User: The target is a DinB-like domain-containing protein from Bacillales: MSKQFNVTRGAFLAFVKELDEKTADIQAAYFNNTIRWHIGHVLAAYEGLLFGYPDHSSNIPADYNSLFATGTKPADWNTEPPKLADLTKHLEEQQNRINDLTDDFLAKELPFELPFGNFKTYDDIFEFLLQHENEHLGKMKAMKQVVSES

The starting design is an 88-residue minibinder: MSYSEEELAELAAQLAAAAKSDNPVIAEASRLVLNGQFDEAIKLFKDYSENAEHLSEEERQDLVFFAFVVLRFIYKKREREEERRRRQ

The two are predicted to dock like this:
């Protein structure tokens, strides 16, 4: 599991590091969000679901949730989003925190019951998040191709 | 601000953003939670999730993330109310 995560995050970081600030903010046709939003969304998703329970996490700036959480979009932003270098730093630090998680932690049950999806443990959430990161990476690659060729 | 107050403020901000969602169920459930109508929000969410196999993968993932925000907010609100009662 951790090997697959590190392969995925490695590819994600490589994509972000080759991206320029202007391209990250281009509103691509047929997409509701920007590449910068997707980068921040992956970061905030892991932080909220793995490190927001049982204790509150302060590992990323609190305003990132207002920018990047599910249901947000760049069109509604009223503050300046973080630069790609800042997002990269947070993603690298988060990768280290994820690699420090123990099997005992991942086996712990969630403090509440979800009404669907059969999510019981932190390991179930981690597997969901890994799938989620891969899907956003694929979407970002497609978005970059669209804005670069059109 | 205490840890609990900071967490509740962050969760409330996420719900306020979700209330602007293009998904009308997520938007309505968010407004219900922010108004303290927790049971109605949970029911709406459960009814929506019973049709999950007809949702796109993106919609299904949004449902999971939103469920975490809603349940976390409700859990922390009830925890704070229970703590307050024990002090009195």
């Amino acid at each position: 599991m951790s090997k697959q995560f590190n392969v995925t995050r490695g590819a994600f970081l490589a994509f972000v590091k080759e991206l320029d600030e202007k391209t990250a903010d281009i509103q691509a046709a047929y997409f509701n969000n920007t590449i910068r939003w997707h980068i921040g969304h992956v970061l905030a998703a892991y932080e909220g679901l793995l490190f927001g329970y049982p204790d509150h996490s302060s590992n990323i700036p609190a305003d990132y949730n207002s920018l990047f959480a599910t249901g947000t979009k760049p069109a509604d932003w009223n503050t300046e989003p973080p630069k790609l270098a800042d997002l990269t730093k947070h993603l690298e630090e988060q990768q280290n925190r994820i690699n420090d998680l123990t099997d005992d932690f991942l086996a712990k049950e969630l403090p509440f019951e979800l009404p669907f999806g059969n999510f019981k443990t932190y390991d179930d959430i981690f597997e969901f998040l890994l799938q989620h990161e891969n899907e956003h990476l694929g979407k970002m690659k497609a978005m970059k191709q669209v804005v670069s060729e059109s | 601000m205490s840890y609990s107050e900071e967490e509740l403020a962050e969760l409330a901000a996420q719900l306020a953003a979700a209330a602007k969602s293009d998904n009308p169920v997520i938007a309505e459930a968010s407004r219900l939670v922010l108004n303290g109508q927790f049971d109605e929000a949970i029911k709406l969410f459960k009814d929506y999730s019973e049709n999950a196999e007809h949702l796109s993968e993106e919609e299904r993932q949004d449902l999971v993330f939103f469920a975490f925000v809603v349940l976390r907010f409700i859990y922390k609100k009830r925890e704070r109310e229970e703590e307050r009662r024990r002090r009195q």

How does it sit on the target?

Advisor: All structures and binding effects here are computed, not measured. Binder helix 4 supplies most of the interface, laying V64, F65, F68 and L71 against a hydrophobic surface that includes target L49, F112, L114, F116 and F128. Helix 1 reaches target H56 and N65, while helix 3 meets target P115 and F116.

User: Binder Y75, on helix 4, only grazes target P111. Does Y75R tend to improve or spoil binding?

Advisor: It seems to do neither in the predictions. Arginine also just grazes P111, so probably neither side chain contributes much here. The starting design remains the incumbent, the best so far.

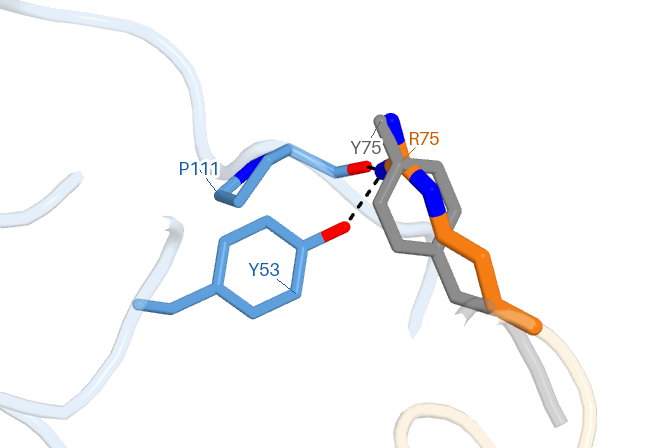
Y75R near target Y53 and P111, with the old side chain gray, the new one orange and target residues blue. Here and below, any dashes link polar atoms that lie close in one sampled model; the text follows the consensus of the predictions, so the two can differ.

User: Binder R72 hydrogen-bonds to the backbone of target G52 and lies against G52, Y53 and F112. Does R72Q lose or gain affinity?

Advisor: Neither gain nor loss is predicted, so the incumbent stays. Glutamine keeps only the F112 contact, suggesting that the hydrogen bond is dispensable.

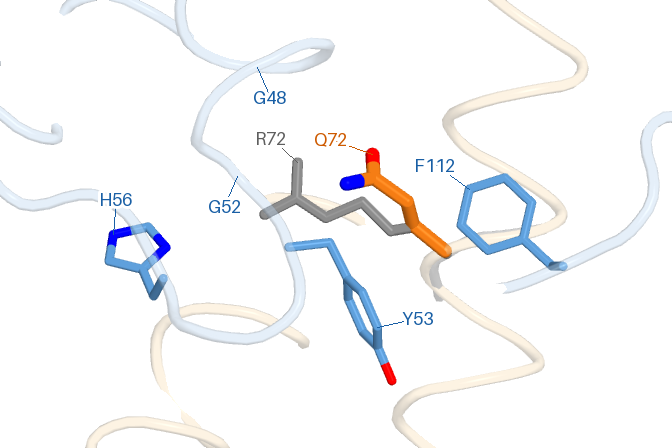
R72Q beside target G52, Y53 and F112.

User: Binder M1 has no stable contact, E10 on helix 1 touches target H56, and S49 on helix 3 touches target F116. Say whether M1P, E10L and S49M together hurt or help.

Advisor: They are predicted to help, and this design becomes the incumbent. P1 stays free, L10 brushes target S66, and M49 rests on F116, while binder K76 gains a salt bridge to target D55. Methionine may suit the aromatic ring better than serine, but no mutation can be credited separately.

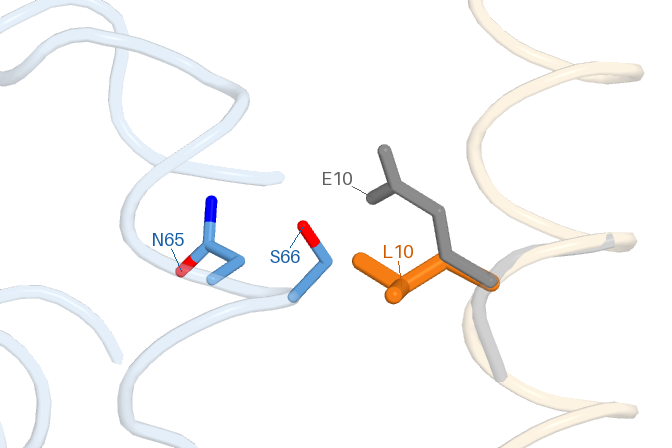
E10L near target N65 and S66, with the old binder laid onto the new pose.

User: Binder K46 touches target P115, and Y75 now touches target P54. Binder Q61 meets target F128 and H132 and hydrogen-bonds to E135. Is the K46N, Q61I, Y75H design a stronger binder?

Advisor: No, it is predicted to be weaker and is dropped. N46 hardly reaches P115, H75 hydrogen-bonds to target Y53, and I61 keeps its packing but cannot bond to E135. That lost bond is one possible cause.

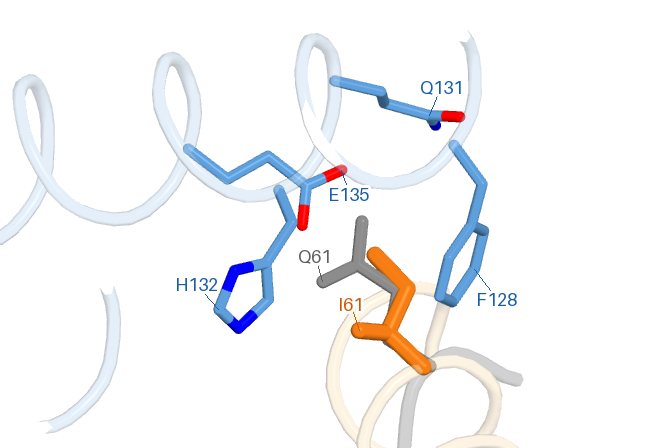
Q61I among target F128, Q131, H132 and E135.

User: Binder R60 skims target F119, F128 and Q131. Binder R72 now contacts target Y53 and H56 and bonds to the D55 backbone. What are R60E and R72S likely to do to binding?

Advisor: Likely diminish it, by the predictions, so neither is kept. E60 has no lasting contact, and S72 retains only Y53. Removing two positive charges near a surface bearing target D55 and E135 may be unfavorable.

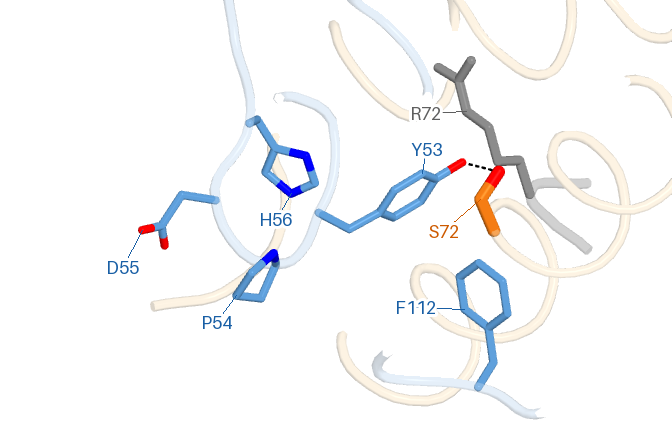
R72S beside target Y53, D55 and H56.

User: Binder E7 hydrogen-bonds to target H56, F65 nestles among target A45, L49, F128, L129 and H132, and A67 touches target P115 and F116. Do E7L, F65N and A67N improve recognition?

Advisor: No, predicted recognition worsens greatly, and the incumbent stands. No reliable pose emerges, so the new contacts are unknown. Two polar amides facing a hydrophobic surface are a plausible cause.

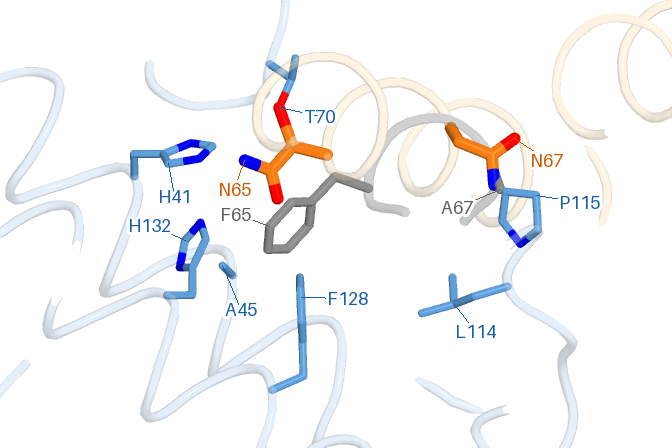
F65N and A67N with target A45, P115, F128 and H132.

User: Binder Y3 has no settled contact, Q14 grazes target A69, L71 lies on target F112 and L114, and Y75 on target P54. Do Y3E, Q14L, L71Y and Y75M improve or spoil binding?

Advisor: They are expected to spoil it and are discarded. E3 sits near the like-charged target D55, and Y71 only skims target F112 and E113. L14 brushes target N65 and A69, while M75 meets target P111 and F112. Repulsion and looser packing at binder position 71 could both contribute.

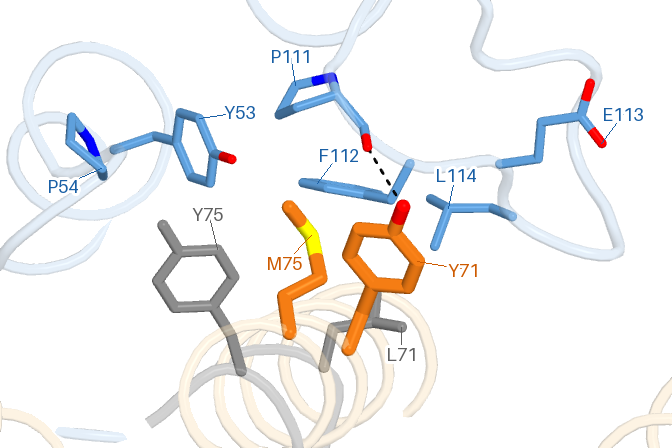
L71Y and Y75M near target P54, P111, F112 and L114.

User: Binder E57 bonds to target Q131 near E135, and binder E79 lies near target D55. F65 occupies its hydrophobic site, and F68 contacts target G48, L49, Y53 and F112. Does the E57L, F65N, F68Y, E79A design lose or gain affinity?

Advisor: It loses a great deal of predicted affinity and is set aside. L57 rests on Q131 and E135, and A79 is free. Binder N65 bonds to target H132 and keeps F128 but loses A45, L49 and L129. Y68 adds bonds to the target G48 and Y53 backbones. The new hydrogen bonds apparently cannot repay the lost hydrophobic packing, though the mutations are not separated.

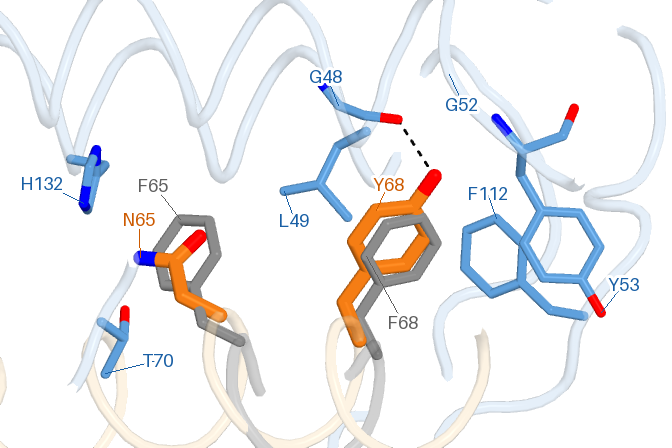
F68Y and F65N with target G48, L49, Y53 and H132.

User: Say whether F68V alone, replacing that ring against target G48, L49, Y53 and F112, hurts or helps.

Advisor: It hurts predicted binding, so F68 stays. Valine touches target L49, F112 and L114 but misses G48 and Y53. It is probably too small for the site.

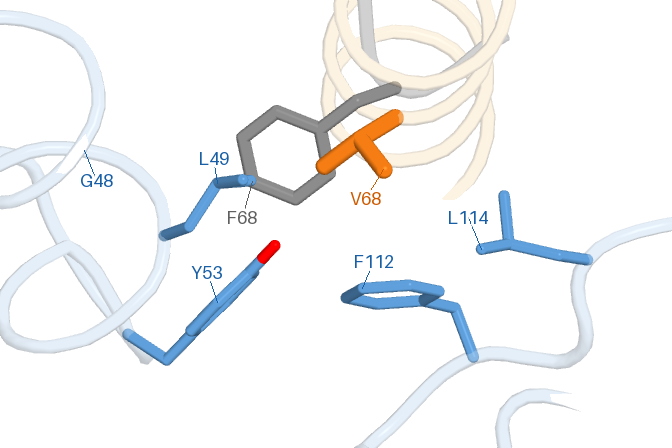
F68V among target G48, L49, Y53, F112 and L114.

User: Binder V64 sits against target F116, F119 and F128. Is V64Y a stronger binder?

Advisor: No, it is modelled as weaker, and V64 stays. Tyrosine meets the same rings, but binder F68 shifts off target G48 and Y53, and binder Y75 leaves target P54. The extra bulk may displace helix 4.

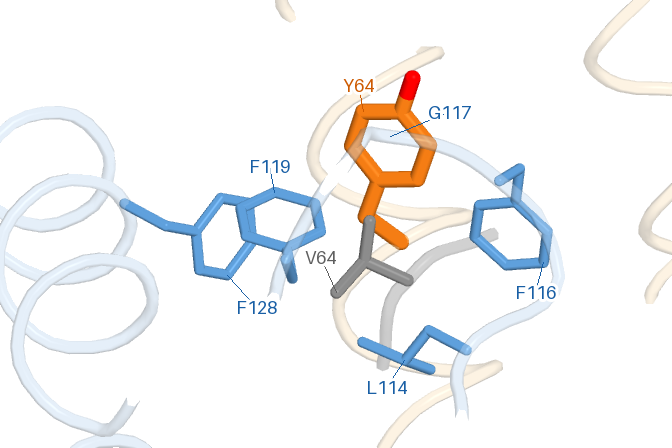
V64Y against target F116, F119 and F128.

User: Back at the binder ring touching target G48, L49, Y53 and F112, what is F68H likely to do?

Advisor: Likely diminish binding sharply, according to the predictions, so it is not kept. There is no dependable pose to inspect, but histidine is presumably too polar to replace phenylalanine here.

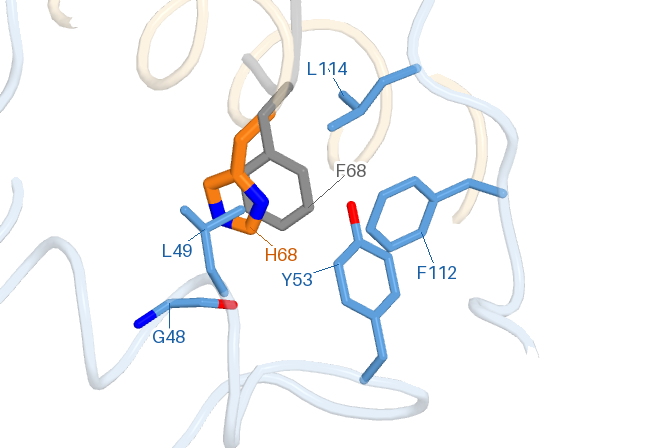
F68H with target G48, L49, Y53 and F112.

User: Binder Q61 and F65 both touch target F128 and H132, with Q61 bonding to target E135 and F65 reaching target A45, L49 and L129. Do Q61H and F65L improve recognition?

Advisor: Yes, predicted recognition improves, giving a new incumbent. H61 keeps the E135 bond and adds packing against target Q131 and E135. L65 holds all the old partners except L129. Histidine may offer a broader polar surface while leucine preserves the hydrophobic fit, but their shares are unknown.

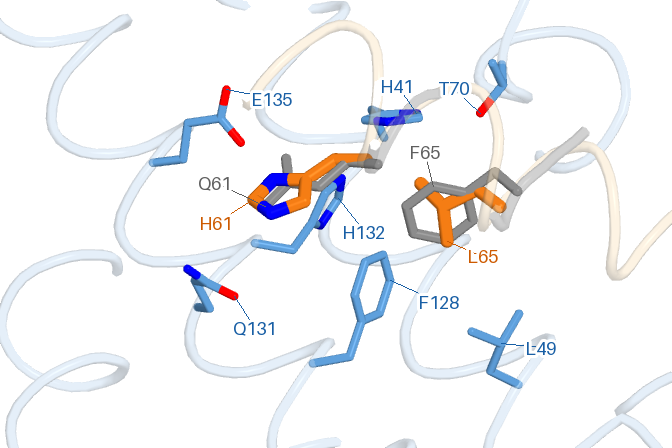
F65L and Q61H among target L49, F128, Q131, H132 and E135.

User: Binder E7 bonds to target H56 but now lies against the acidic target D55. Does E7S tend to improve or spoil binding?

Advisor: It improves predicted binding and joins the incumbent. Serine keeps the H56 bonds and adds one to D55, while binder Y3 gains bonds to H56. Replacing charge repulsion with a small hydrogen-bond donor probably lets helix 1 settle against this loop.

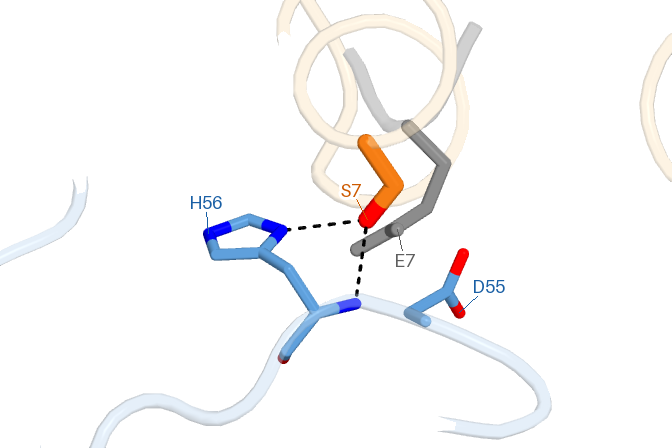
E7S beside target D55 and H56.

User: Binder E6 grazes target H56, K46 grazes target P115, and R72 touches target F112 and bonds to the G52 backbone. Does the E6A, K46R, R72Q design lose or gain affinity?

Advisor: Neither, as computed, so the incumbent is unchanged. A6 still grazes H56, R46 rests more fully on P115, and Q72 reproduces arginine's contacts. The interface probably changes too little to matter.

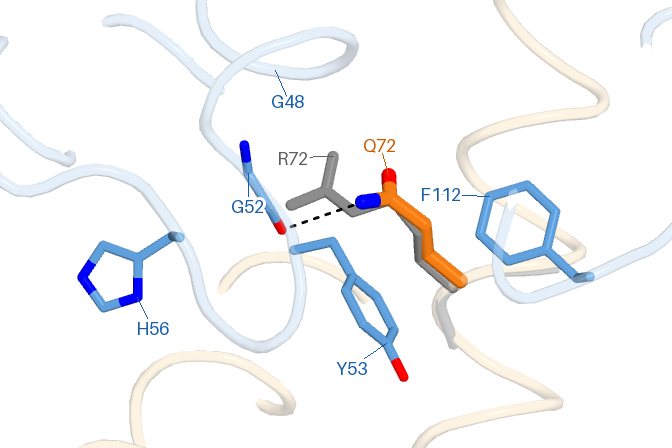
R72Q near target G52, Y53 and F112.

User: Binder Y3 now lies on target D55 and H56, bonding to H56 and the S58 backbone. F68 contacts target L49, L110, F112, L114 and I125, and R72 still meets target G52 and F112. Do Y3F, F68G and R72I hurt or help?

Advisor: They hurt predicted binding badly and are dropped. F3 keeps only D55, G68 scarcely reaches the target, and I72 keeps only F112. Emptying the F68 site is a likely cause, given the single mutations there, though lost hydrogen bonds may add to it.

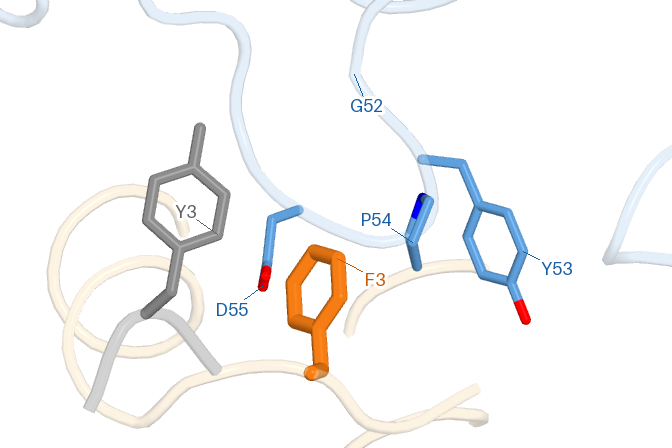
Y3F near target Y53, P54 and D55, with the old binder laid onto the new pose.

User: Binder Q14 touches target N65 and A69, F45 grazes target F116, and R72 and Y75 touch target F112, with R72 bonding to target G52. Is the Q14M, F45M, R72Q, Y75R design a stronger binder?

Advisor: Yes, it is predicted to be stronger and becomes the incumbent. Both methionines keep their predecessors' contacts. Q72 and R75 lie against target Y53, and R75 also touches target P54 and bonds to its backbone. R72Q and Y75R are each neutral in the starting design, so the gain may reflect their pairing, the changed background or the methionines.

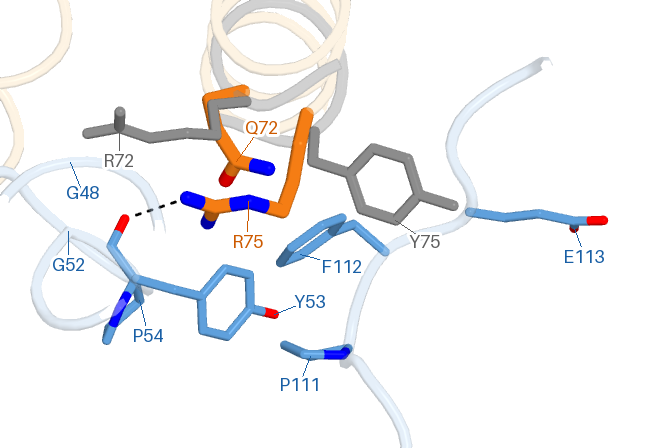
R72Q and Y75R with target G52, Y53, P54 and F112.

User: Which design is best overall?

Advisor: This incumbent, which has a confidently modelled interface and is predicted to bind far better than the start. It carries M1P, E7S, E10L, Q14M, F45M, S49M, Q61H, F65L, R72Q and Y75R.

Its sequence is: PSYSEESLALLAAMLAAAAKSDNPVIAEASRLVLNGQFDEAIKLMKDYMENAEHLSEEERHDLVLFAFVVLQFIRKKREREEERRRRQ

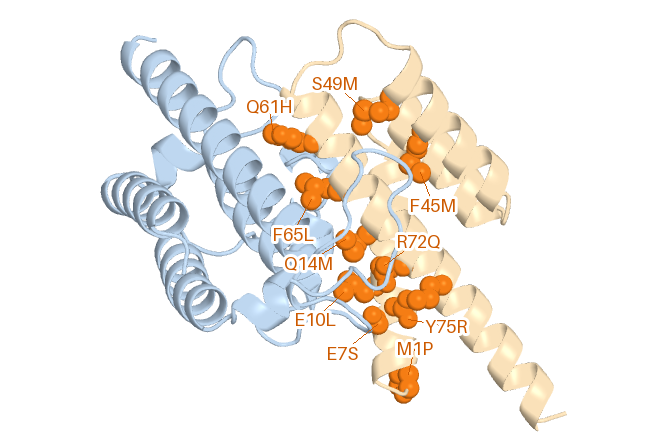
The final complex, with the target pale blue, the binder pale orange and side chains that differ from the start as orange spheres.

User: What does this target want from a binder?

Advisor: The predictions favor a well-fitted hydrophobic face on helix 4. That means compact V64 against target F116, F119 and F128, a nonpolar residue such as L65 against target A45 and L49, and phenylalanine at binder position 68 against target L49 and F112.

Around that core, they favor H61 beside target H132 and E135, and hydroxyl-bearing Y3 and S7 at the target's D55–H56 loop. Binder M49 on target F116 and the Q72–R75 pair on target Y53 also appear in improved designs, though only alongside other mutations.

They disfavor smaller or more polar replacements for binder F68 and a bulky ring at position 64. With less certainty, they also argue against asparagine at binder position 65 and acidic side chains near target D55.